The target was a DUF402 domain-containing protein from Alicyclobacillaceae, and the sequence used may be just one domain of it. The binding site combined a β-strand with neighbouring helices.

Target sequence: MKLVSLRGNGLPHRTWTRAEETAEPWVFRIPPGASVLEADGRSWSSGYPVVALFWPDRYYQVFRLCKPEGTEYYCNVITPPVYDAAARTVRFHDLDLDVYVDASGVRLLDADQFEARRPEYPSAWIEAALAAAEELTRLAQNRQGPFASLTERALTPSPCWRRLPTACAPAP

Starting 64-residue minibinder: REKAILVPVISGSRESYMMFVGGYVFFFAAAFLDDPRKMSLEELLEFYRENRDNPNFSARPFRR

Predicted complex (target, then binder):
């Protein structure tokens, strides 16, 4: 199955060409070596397993990057995802803001892209995207929700997939 | 006083922050505020009004 992202302005963005459904709804595994296609035709893949977490009612998703050195998180601010069952594809718009989490802390990425593009967005998307960035930052700094295992994994490097029904995703 | 959420921003050539407090978000270069977590929402908004022509400092409501 696939994950397909458009830019917030509807232009092509990125396609994860090989994701695997898990026993948990909205949780997908991206195996090492699975191709990711960029809008310009370039491709890349991760050398580590990735778990993609989505919520159909939230303006964010989380990639768990199951690196040998320890789990990192790359979180995208997105429109609520839609699952197209006929195409076996998760579809969403990327709203530019990203939150990155590793052993050194939490950082917000691409705020300049968000500021440049937000005039093209409905005000509801701007408000929801900023609320999502706040929530992701709060959860990550407090080791809550999708980040609740951060302390366990930061201290003990291990294969992510042995503790989860699925593996972790590549960074966009 | 509402608890501020301060996060470093990786964007361009200099150290910047986003700070979420009281349903507002502030974006600023680190050098502009010495200890922004100690400022009230009213103080932050007044500072913004005094500096509204600065392209590296913004304030916006985002939550009701």
């Amino acid at each position: 199955m696939k994950l397909v992202s458009l830019r917030g302005n509807g232009l092509p963005h990125r396609t994860w060409t090989r994701a695997e459904e898990t026993a948990e709804p909205w949780v997908f595994r991206i195996p090492p070596g699975a191709s990711v296609l960029e809008a310009d035709g370039r491709s890349w893949s991760s050398g580590y397993p990735v778990v993609a977490l989505f919520w159909p009612d939230r303006y964010y998703q989380v990639f768990r990057l199951c690196k040998p050195e320890g789990t990192e998180y790359y979180c995208n601010v997105i429109t609520p995802p839609v699952y197209d069952a006929a195409a076996r594809t998760v579809r969403f718009h990327d709203l530019d803001l990203d939150v990155y989490v590793d052993a050194s802390g939490v950082r917000l990425l691409d705020a300049d892209q968000f500021e440049a593009r937000r005039p093209e967005y409905p005000s509801a998307w701007i408000e929801a995207a900023l609320a999502a960035a706040e929530e992701l930052t709060r959860l990550a700094q407090n080791r809550q929700g999708p980040f609740a295992s951060l302390t366990e994994r930061a201290l003990t490097p291990s294969p992510c997939w042995r503790r989860l029904p699925t593996a972790c995703a590549p960074a966009p | 006083r509402e608890k501020a959420i301060l996060v470093p921003v990786i964007s361009g050539s200099r150290e910047s922050y986003m700070m979420f407090v009281g349903g507002y978000v502030f974006f600023f270069a680190a050098a502009f505020l010495d200890d922004p977590r100690k400022m009230s929402l009213e103080e932050l908004l007044e500072f913004y009004r005094e500096n509204r022509d600065n392209p590296n400092f913004s304030a916006r409501p985002f939550r009701r």

All structures and outcomes were computed, with nothing measured in a laboratory. Below, residues numbered above 100 belong to the target, and all others, including every mutated position, to the binder.

Initially, the binder's first strand paired with the target's strand through backbone hydrogen bonds from Pro8 and Ile10 to Leu108. Phe20, Val25 and Phe62 lay against the helix bearing Leu130 and Glu134, Arg63 formed a salt bridge with Glu134, and Arg60 sat beside Arg118. Each round mutated the running best, at first the starting design, and was judged against it.

## Round 1

Ile10Glu, Arg60Ile and Phe62Met together were predicted to be deleterious. Glu10 kept its backbone bond and gained a salt bridge with Arg107, while Ile60 left the like-charged Arg118 for Leu130. However, Met62 lacked the old ring's contact with Glu134, and Arg63 lost its salt bridge. Those losses may have outweighed the gains.

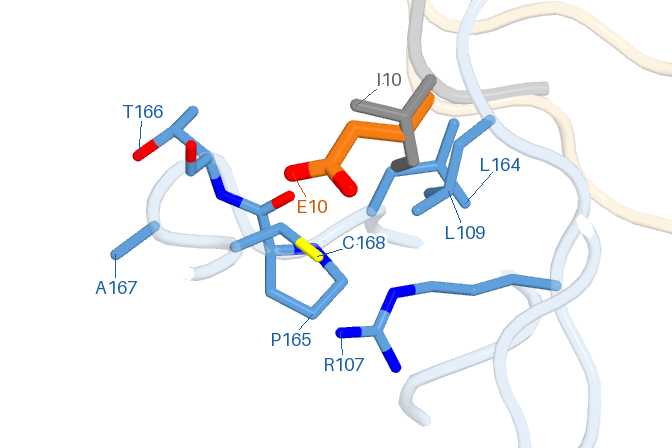
Ile10Glu near Arg107 and Leu109, with the old binder laid onto the new pose; old side chains are gray, new ones orange and target residues blue. These views use one predicted model apiece and draw its polar contacts as dashes; some don't hold up in repeat predictions, and the text doesn't count them.

## Round 2

With Pro8Glu and Ser11Ala, predicted affinity decreased sharply, and the binder could no longer be placed reliably. Pro8 had bonded to Leu108 through its backbone, which glutamate can also do, and Ser11 had only grazed Asp112. These contacts did not explain the drop.

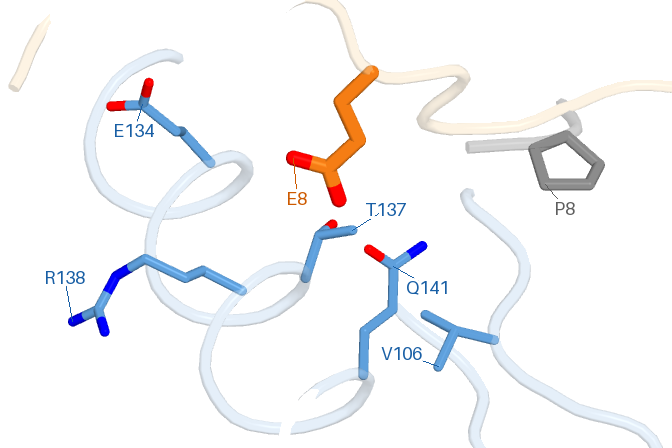
Pro8Glu, laid onto the earlier pose, near Val106, Thr137 and Gln141.

## Round 3

Phe20Arg and Arg63Ile were predicted to diminish binding greatly, leaving no dependable model of the complex. Phe20 had rested on Ala133 and Glu134, and Arg63 had paired with Glu134's charge. Isoleucine cannot form that salt bridge, and arginine is a poor substitute for a nonpolar ring, so either could have contributed.

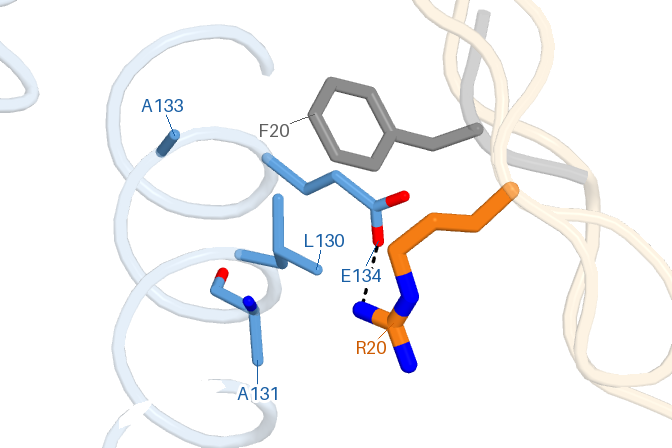
Phe20Arg beside Leu130, Ala133 and Glu134.

## Round 4

The pair Ile10Ser and Phe62Leu was predicted to be strongly deleterious, and its placement was uncertain. Ile10 had covered Arg107 and Leu109, while Phe62 had spanned Leu130, Ala131 and Glu134. Both replacements were smaller and probably buried less surface.

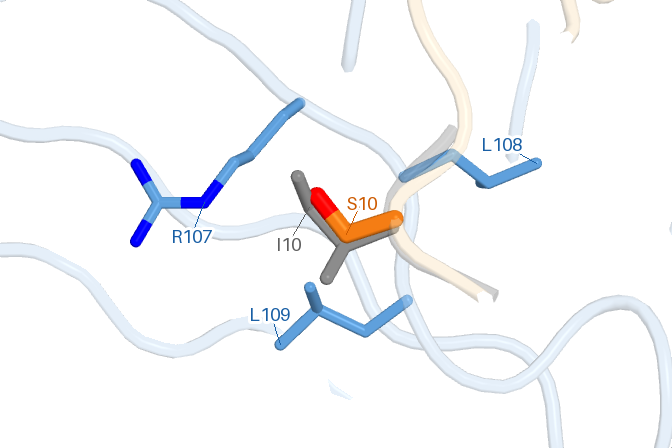
Ile10Ser beside Arg107, Leu108 and Leu109.

## Round 5

Predicted affinity fell steeply with Ile10Leu and Phe20Ile, and no trustworthy arrangement emerged. Both positions stayed hydrophobic, so shape may have mattered. Leucine lacks the β-branching that suits isoleucine to a strand, and isoleucine lacks the flat face Phe20 had presented to Ala133 and Glu134.

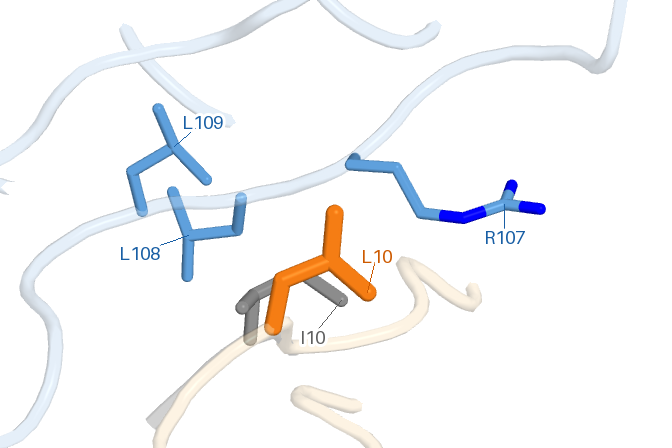
Ile10Leu against Arg107, Leu108 and Leu109.

## Round 6

Ile5Thr, Met39Leu and Arg60Tyr were predicted to boost binding. Where Arg60 had put positive charge beside Arg118, the uncharged Tyr60 lay against Glu115, Arg118 and Leu130 and hydrogen-bonded to Glu115. Phe20 also reached Leu130 and Phe27 met Ala111 and Glu115, though Phe62 lost Glu134.

Thr5 kept Thr137 but gave up Arg138, and loop position 39 made no lasting target contact. Tyrosine offered the likeliest explanation, although it was not tested alone. All three mutations entered the running best.

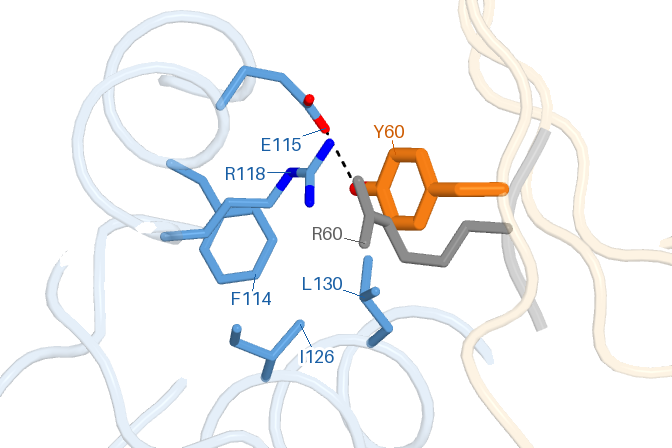
Arg60Tyr among Glu115, Arg118 and Leu130.

## Round 7

Glu2Leu and Tyr48Arg were predicted to be neutral. Neither position, one in a loop and one in the second helix, engaged the target before or after. Tyr60 gained a hydrogen bond to Arg118 without evident benefit, and neither mutation was kept.

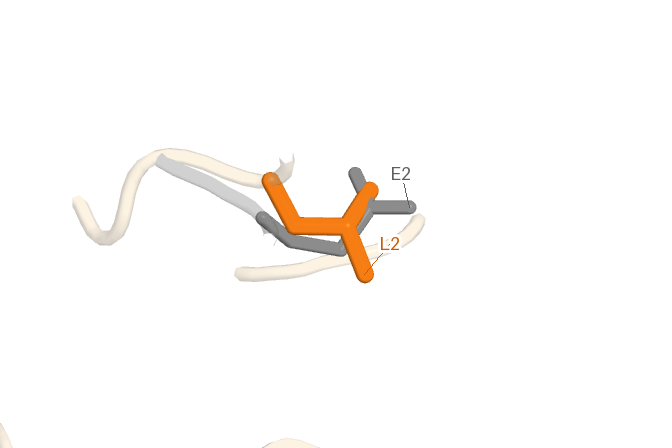
Glu2Leu, with no target residue close enough to draw.

## Round 8

Pro8Glu, Asp53Asn and Phe62Tyr left predicted affinity essentially unchanged. Glu8 preserved the backbone bond to Leu108, and position 53 stayed off the interface. Tyr62 retained Leu130 and Ala131, adding a hydrogen bond to Glu134. The running best stood, but the tolerance of Glu8 here cast suspicion on Ser11Ala, or that particular pairing, in round 2.

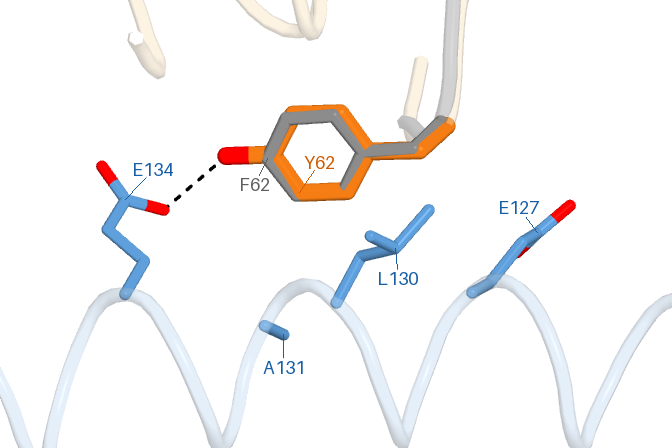
Phe62Tyr near Leu130, Ala131 and Glu134.

## Round 9

Gly12Lys with Ala29Pro was predicted to be highly deleterious, with no reliable binding geometry. Neither original residue had held a steady target contact, which suggested a folding effect. Glycine permits loop conformations that lysine disfavors, and proline removes a backbone hydrogen-bond donor from the third strand.

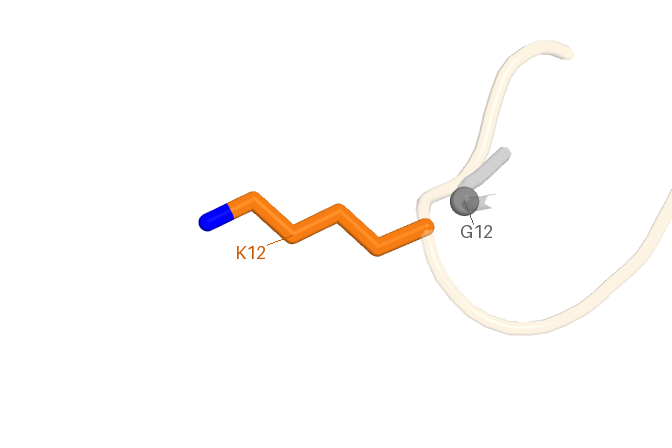
Gly12Lys, laid onto the earlier pose, with no target residue near enough to show.

## Round 10

Val25Glu and Phe62Ile brought a large decrease in predicted affinity, and the docking became uncertain. Both original side chains had touched Leu130, with Phe62 also covering Ala131. A charge beside this nonpolar patch, the loss of the ring, or both could have been responsible.

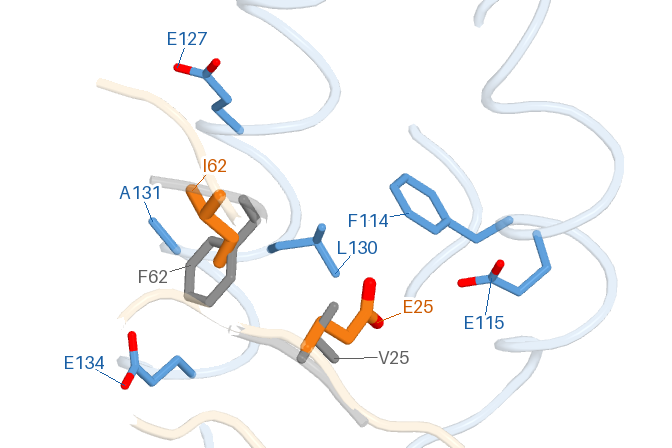
Val25Glu and Phe62Ile, laid onto the earlier pose, around Leu130, Ala131 and Glu134.

## Round 11

The reversions Thr5Ile and Tyr60Arg were predicted to diminish binding. Ile5 recovered Arg138 and Phe62 regained Glu134, but Arg60 lost tyrosine's hydrogen bond to Glu115 and again faced Arg118's like charge. Phe20 also left Leu130. Since Leu39 remained, it was apparently insufficient to produce the gain of round 6.

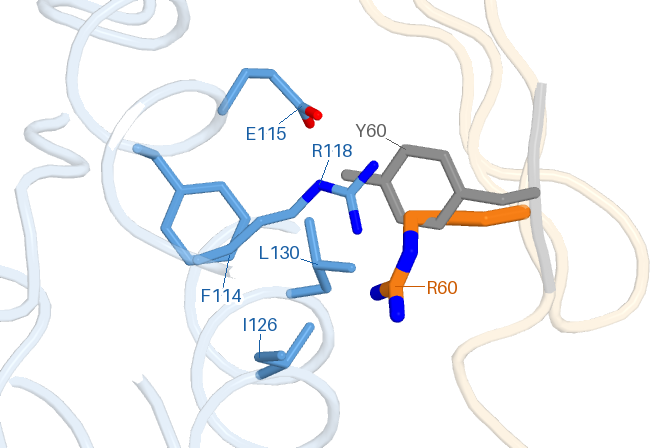
Tyr60Arg beside Glu115, Arg118 and Leu130.

## Round 12

Thr5Ile with Met18Tyr was predicted to be neutral. Ile5 again reached Arg138. Tyr18, in the second strand, kept methionine's contact with Leu108, added Ala111 and Leu130, and hydrogen-bonded to Glu115, while Phe27 lost Ala111. Neither mutation was adopted. Unless Tyr18 masked a cost of Ile5, this pointed to position 60 as the main cause of round 11's decline.

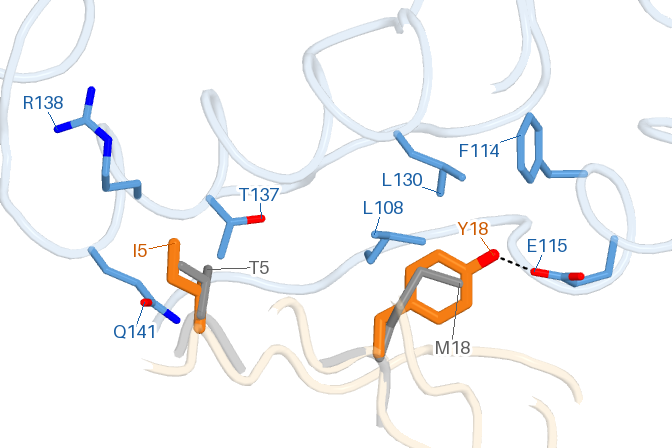
Met18Tyr and Thr5Ile, with Leu108, Glu115, Leu130, Thr137 and Arg138.

## Round 13

Pro8Glu and Pro36Phe were predicted to be beneficial. Glu8 made the same backbone bond to Leu108 as proline, and position 36, in the first helix, remained off the interface. Thr5 gained Glu134 while Phe27 lost Ala111, hardly enough to explain the result. Replacing prolines may have steadied the binder's strand or helix. Both mutations were carried into the running best.

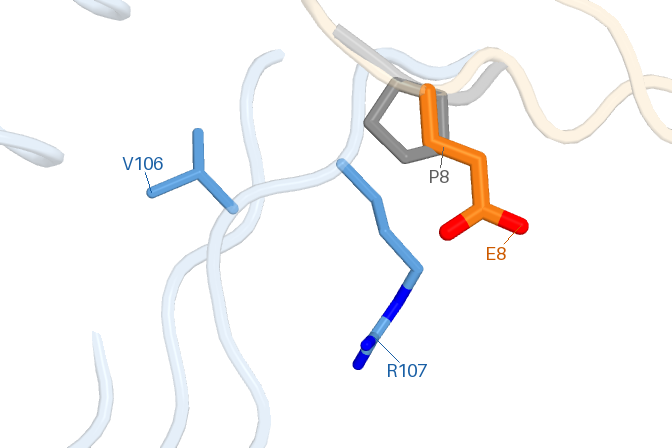
Pro8Glu next to Val106 and Arg107.

## Round 14

Predicted affinity decreased with Gly12Lys, Arg49Glu and Phe62Tyr. Positions 12 and 49 had no sustained target contact in either design. Tyr62 added Glu134 to its packing partners and Thr5 hydrogen-bonded to that residue, but Phe27 lost Glu115. The contacts gave no clear culprit.

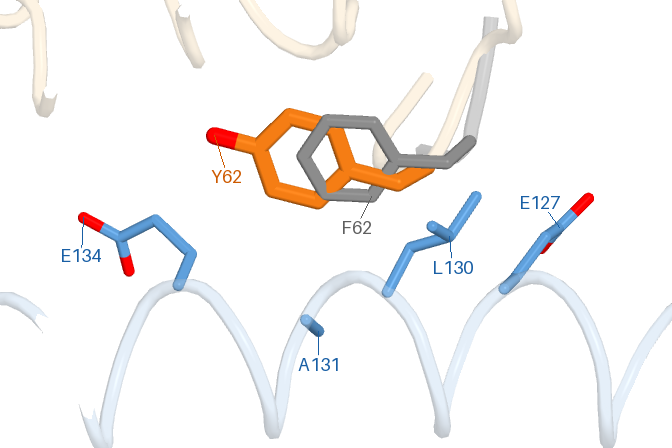
Phe62Tyr alongside Glu127, Leu130, Ala131 and Glu134.

## Round 15

Combining Gly12Lys, Met19Ile and Phe62Tyr was predicted to be deleterious. Lys12 only brushed Asp112, and position 19 stayed clear of the target. Tyr62 gained packing and a hydrogen bond with Glu134, while Phe27 again lost Glu115. Every variant containing Lys12 had fared worse, whereas Tyr62 had appeared in a neutral one, making the loss of glycine the stronger suspect.

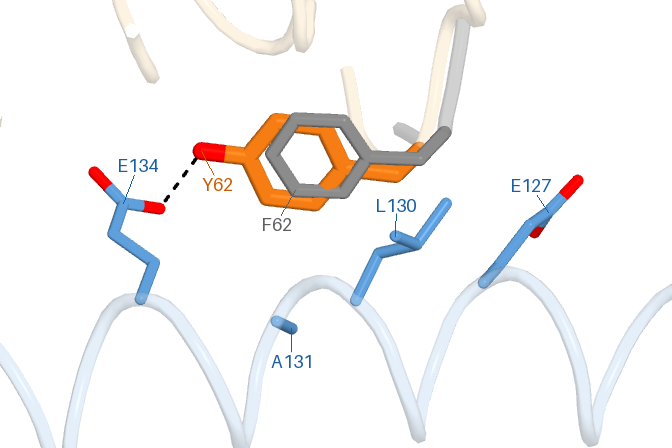
Phe62Tyr facing Leu130, Ala131 and Glu134.

## Round 16

Val7His and Glu8Trp were predicted to diminish binding severely, and no convincing complex formed in the model. Val7 had nestled among Val106, Arg107, Leu108 and Thr137, next to Glu8's backbone bond. A larger, polar histidine may not have fitted there, and the bulky tryptophan could also have disturbed strand pairing.

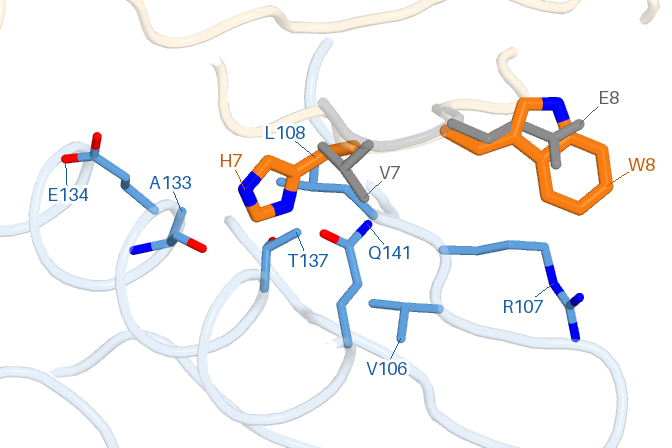
Val7His and Glu8Trp, laid onto the earlier pose, near Val106, Arg107, Leu108 and Thr137.

## Round 17

Phe20Tyr, Tyr60Phe and Arg63Lys caused a steep fall in predicted affinity, leaving the binder's position unresolved. Each looked conservative, yet Tyr20 added a hydroxyl near Leu130 and Ala133, Phe60 could not hydrogen-bond to Glu115 through its side chain, and Lys63 offered Glu134 a shorter reach. Their individual costs could not be separated.

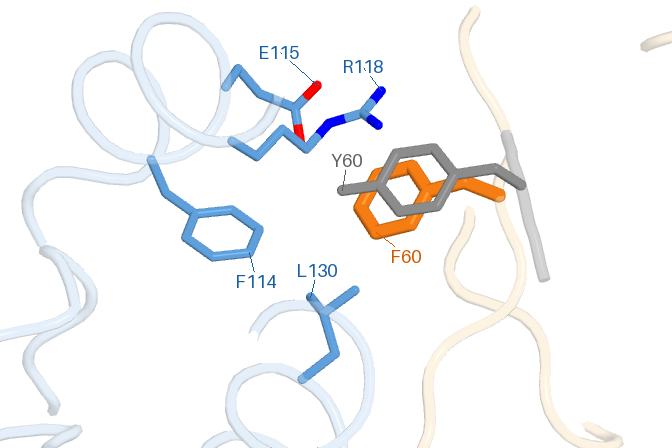
Tyr60Phe, laid onto the earlier pose, beside Glu115, Arg118 and Leu130.

## Round 18

Leu6Met and Arg64Leu were predicted to be strongly deleterious. Met6 retained the backbone hydrogen bond to Gln141, and Leu64 skimmed Glu127, where arginine had made no steady contact. Thr5 gained a hydrogen bond to Glu134 and Phe62 packed against it, while Phe20 lost Leu130 and Phe27 lost Glu115. These shifts did not readily explain so large a decline.

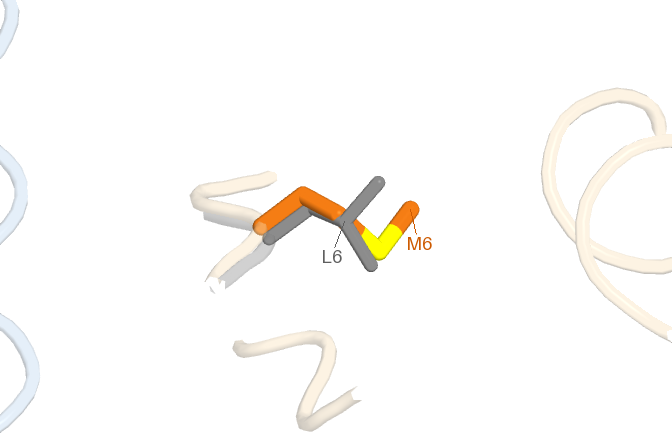
Leu6Met, with no target residue within drawing range.

## Round 19

Phe20Ser with Arg63Ile was predicted to reduce affinity greatly, and the complex could not be modelled with confidence. Serine was too small to replace the ring across Leu130, Ala133 and Glu134, and isoleucine removed the charge paired with Glu134. As in round 3, both likely anchors were lost together.

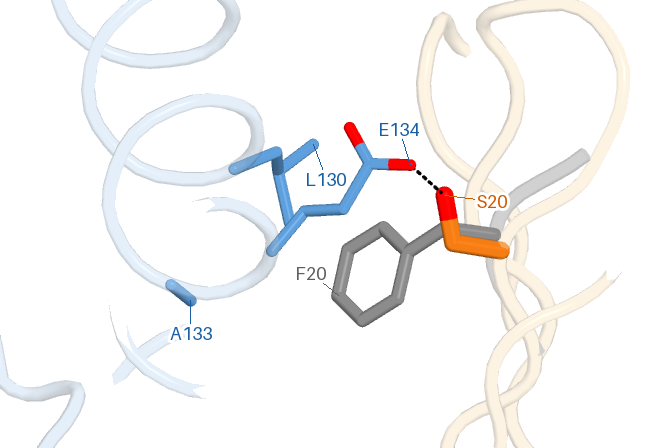
Phe20Ser beside Leu130, Ala133 and Glu134.

## The final design and its target

The best design came from round 13 and carried Ile5Thr, Pro8Glu, Pro36Phe, Met39Leu and Arg60Tyr. Its interface was modelled with confidence, and its predicted binding was far better than that of the start.

Final sequence: REKATLVEVISGSRESYMMFVGGYVFFFAAAFLDDFRKLSLEELLEFYRENRDNPNFSAYPFRR

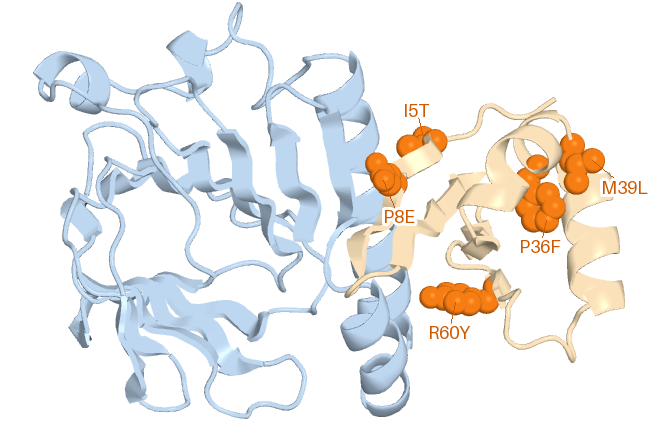
The final complex, with the target pale blue, the binder pale orange and side chains that differ from the start as orange spheres.

The predictions favored a binder strand paired with the target's Leu108 through the backbone at positions 8 and 10, with compact, β-branched hydrophobic side chains at 7 and 10. Val9 and Met18 also covered Leu108, and the backbone of Leu6 held Gln141.

On the helices, they favored nonpolar cover around Leu130 from Phe20, Val25 and Phe62, plus Arg63 to pair with Glu134. Position 60 did best as tyrosine, whose ring could pack beside Arg118 without repulsion while its hydroxyl bonded to Glu115, a residue Phe27 also touched.

Variants fared worse when they replaced Phe20 or Arg63, put aliphatic residues at 62, charge at 25, bulk at 7 or lysine at 12, or restored arginine at 60. Because mutations always came in groups, these warnings remained inferences. Extra hydrogen bonds did not reliably help, so the predictions favored preserving the strand pairing and close hydrophobic fit before adding polar contacts.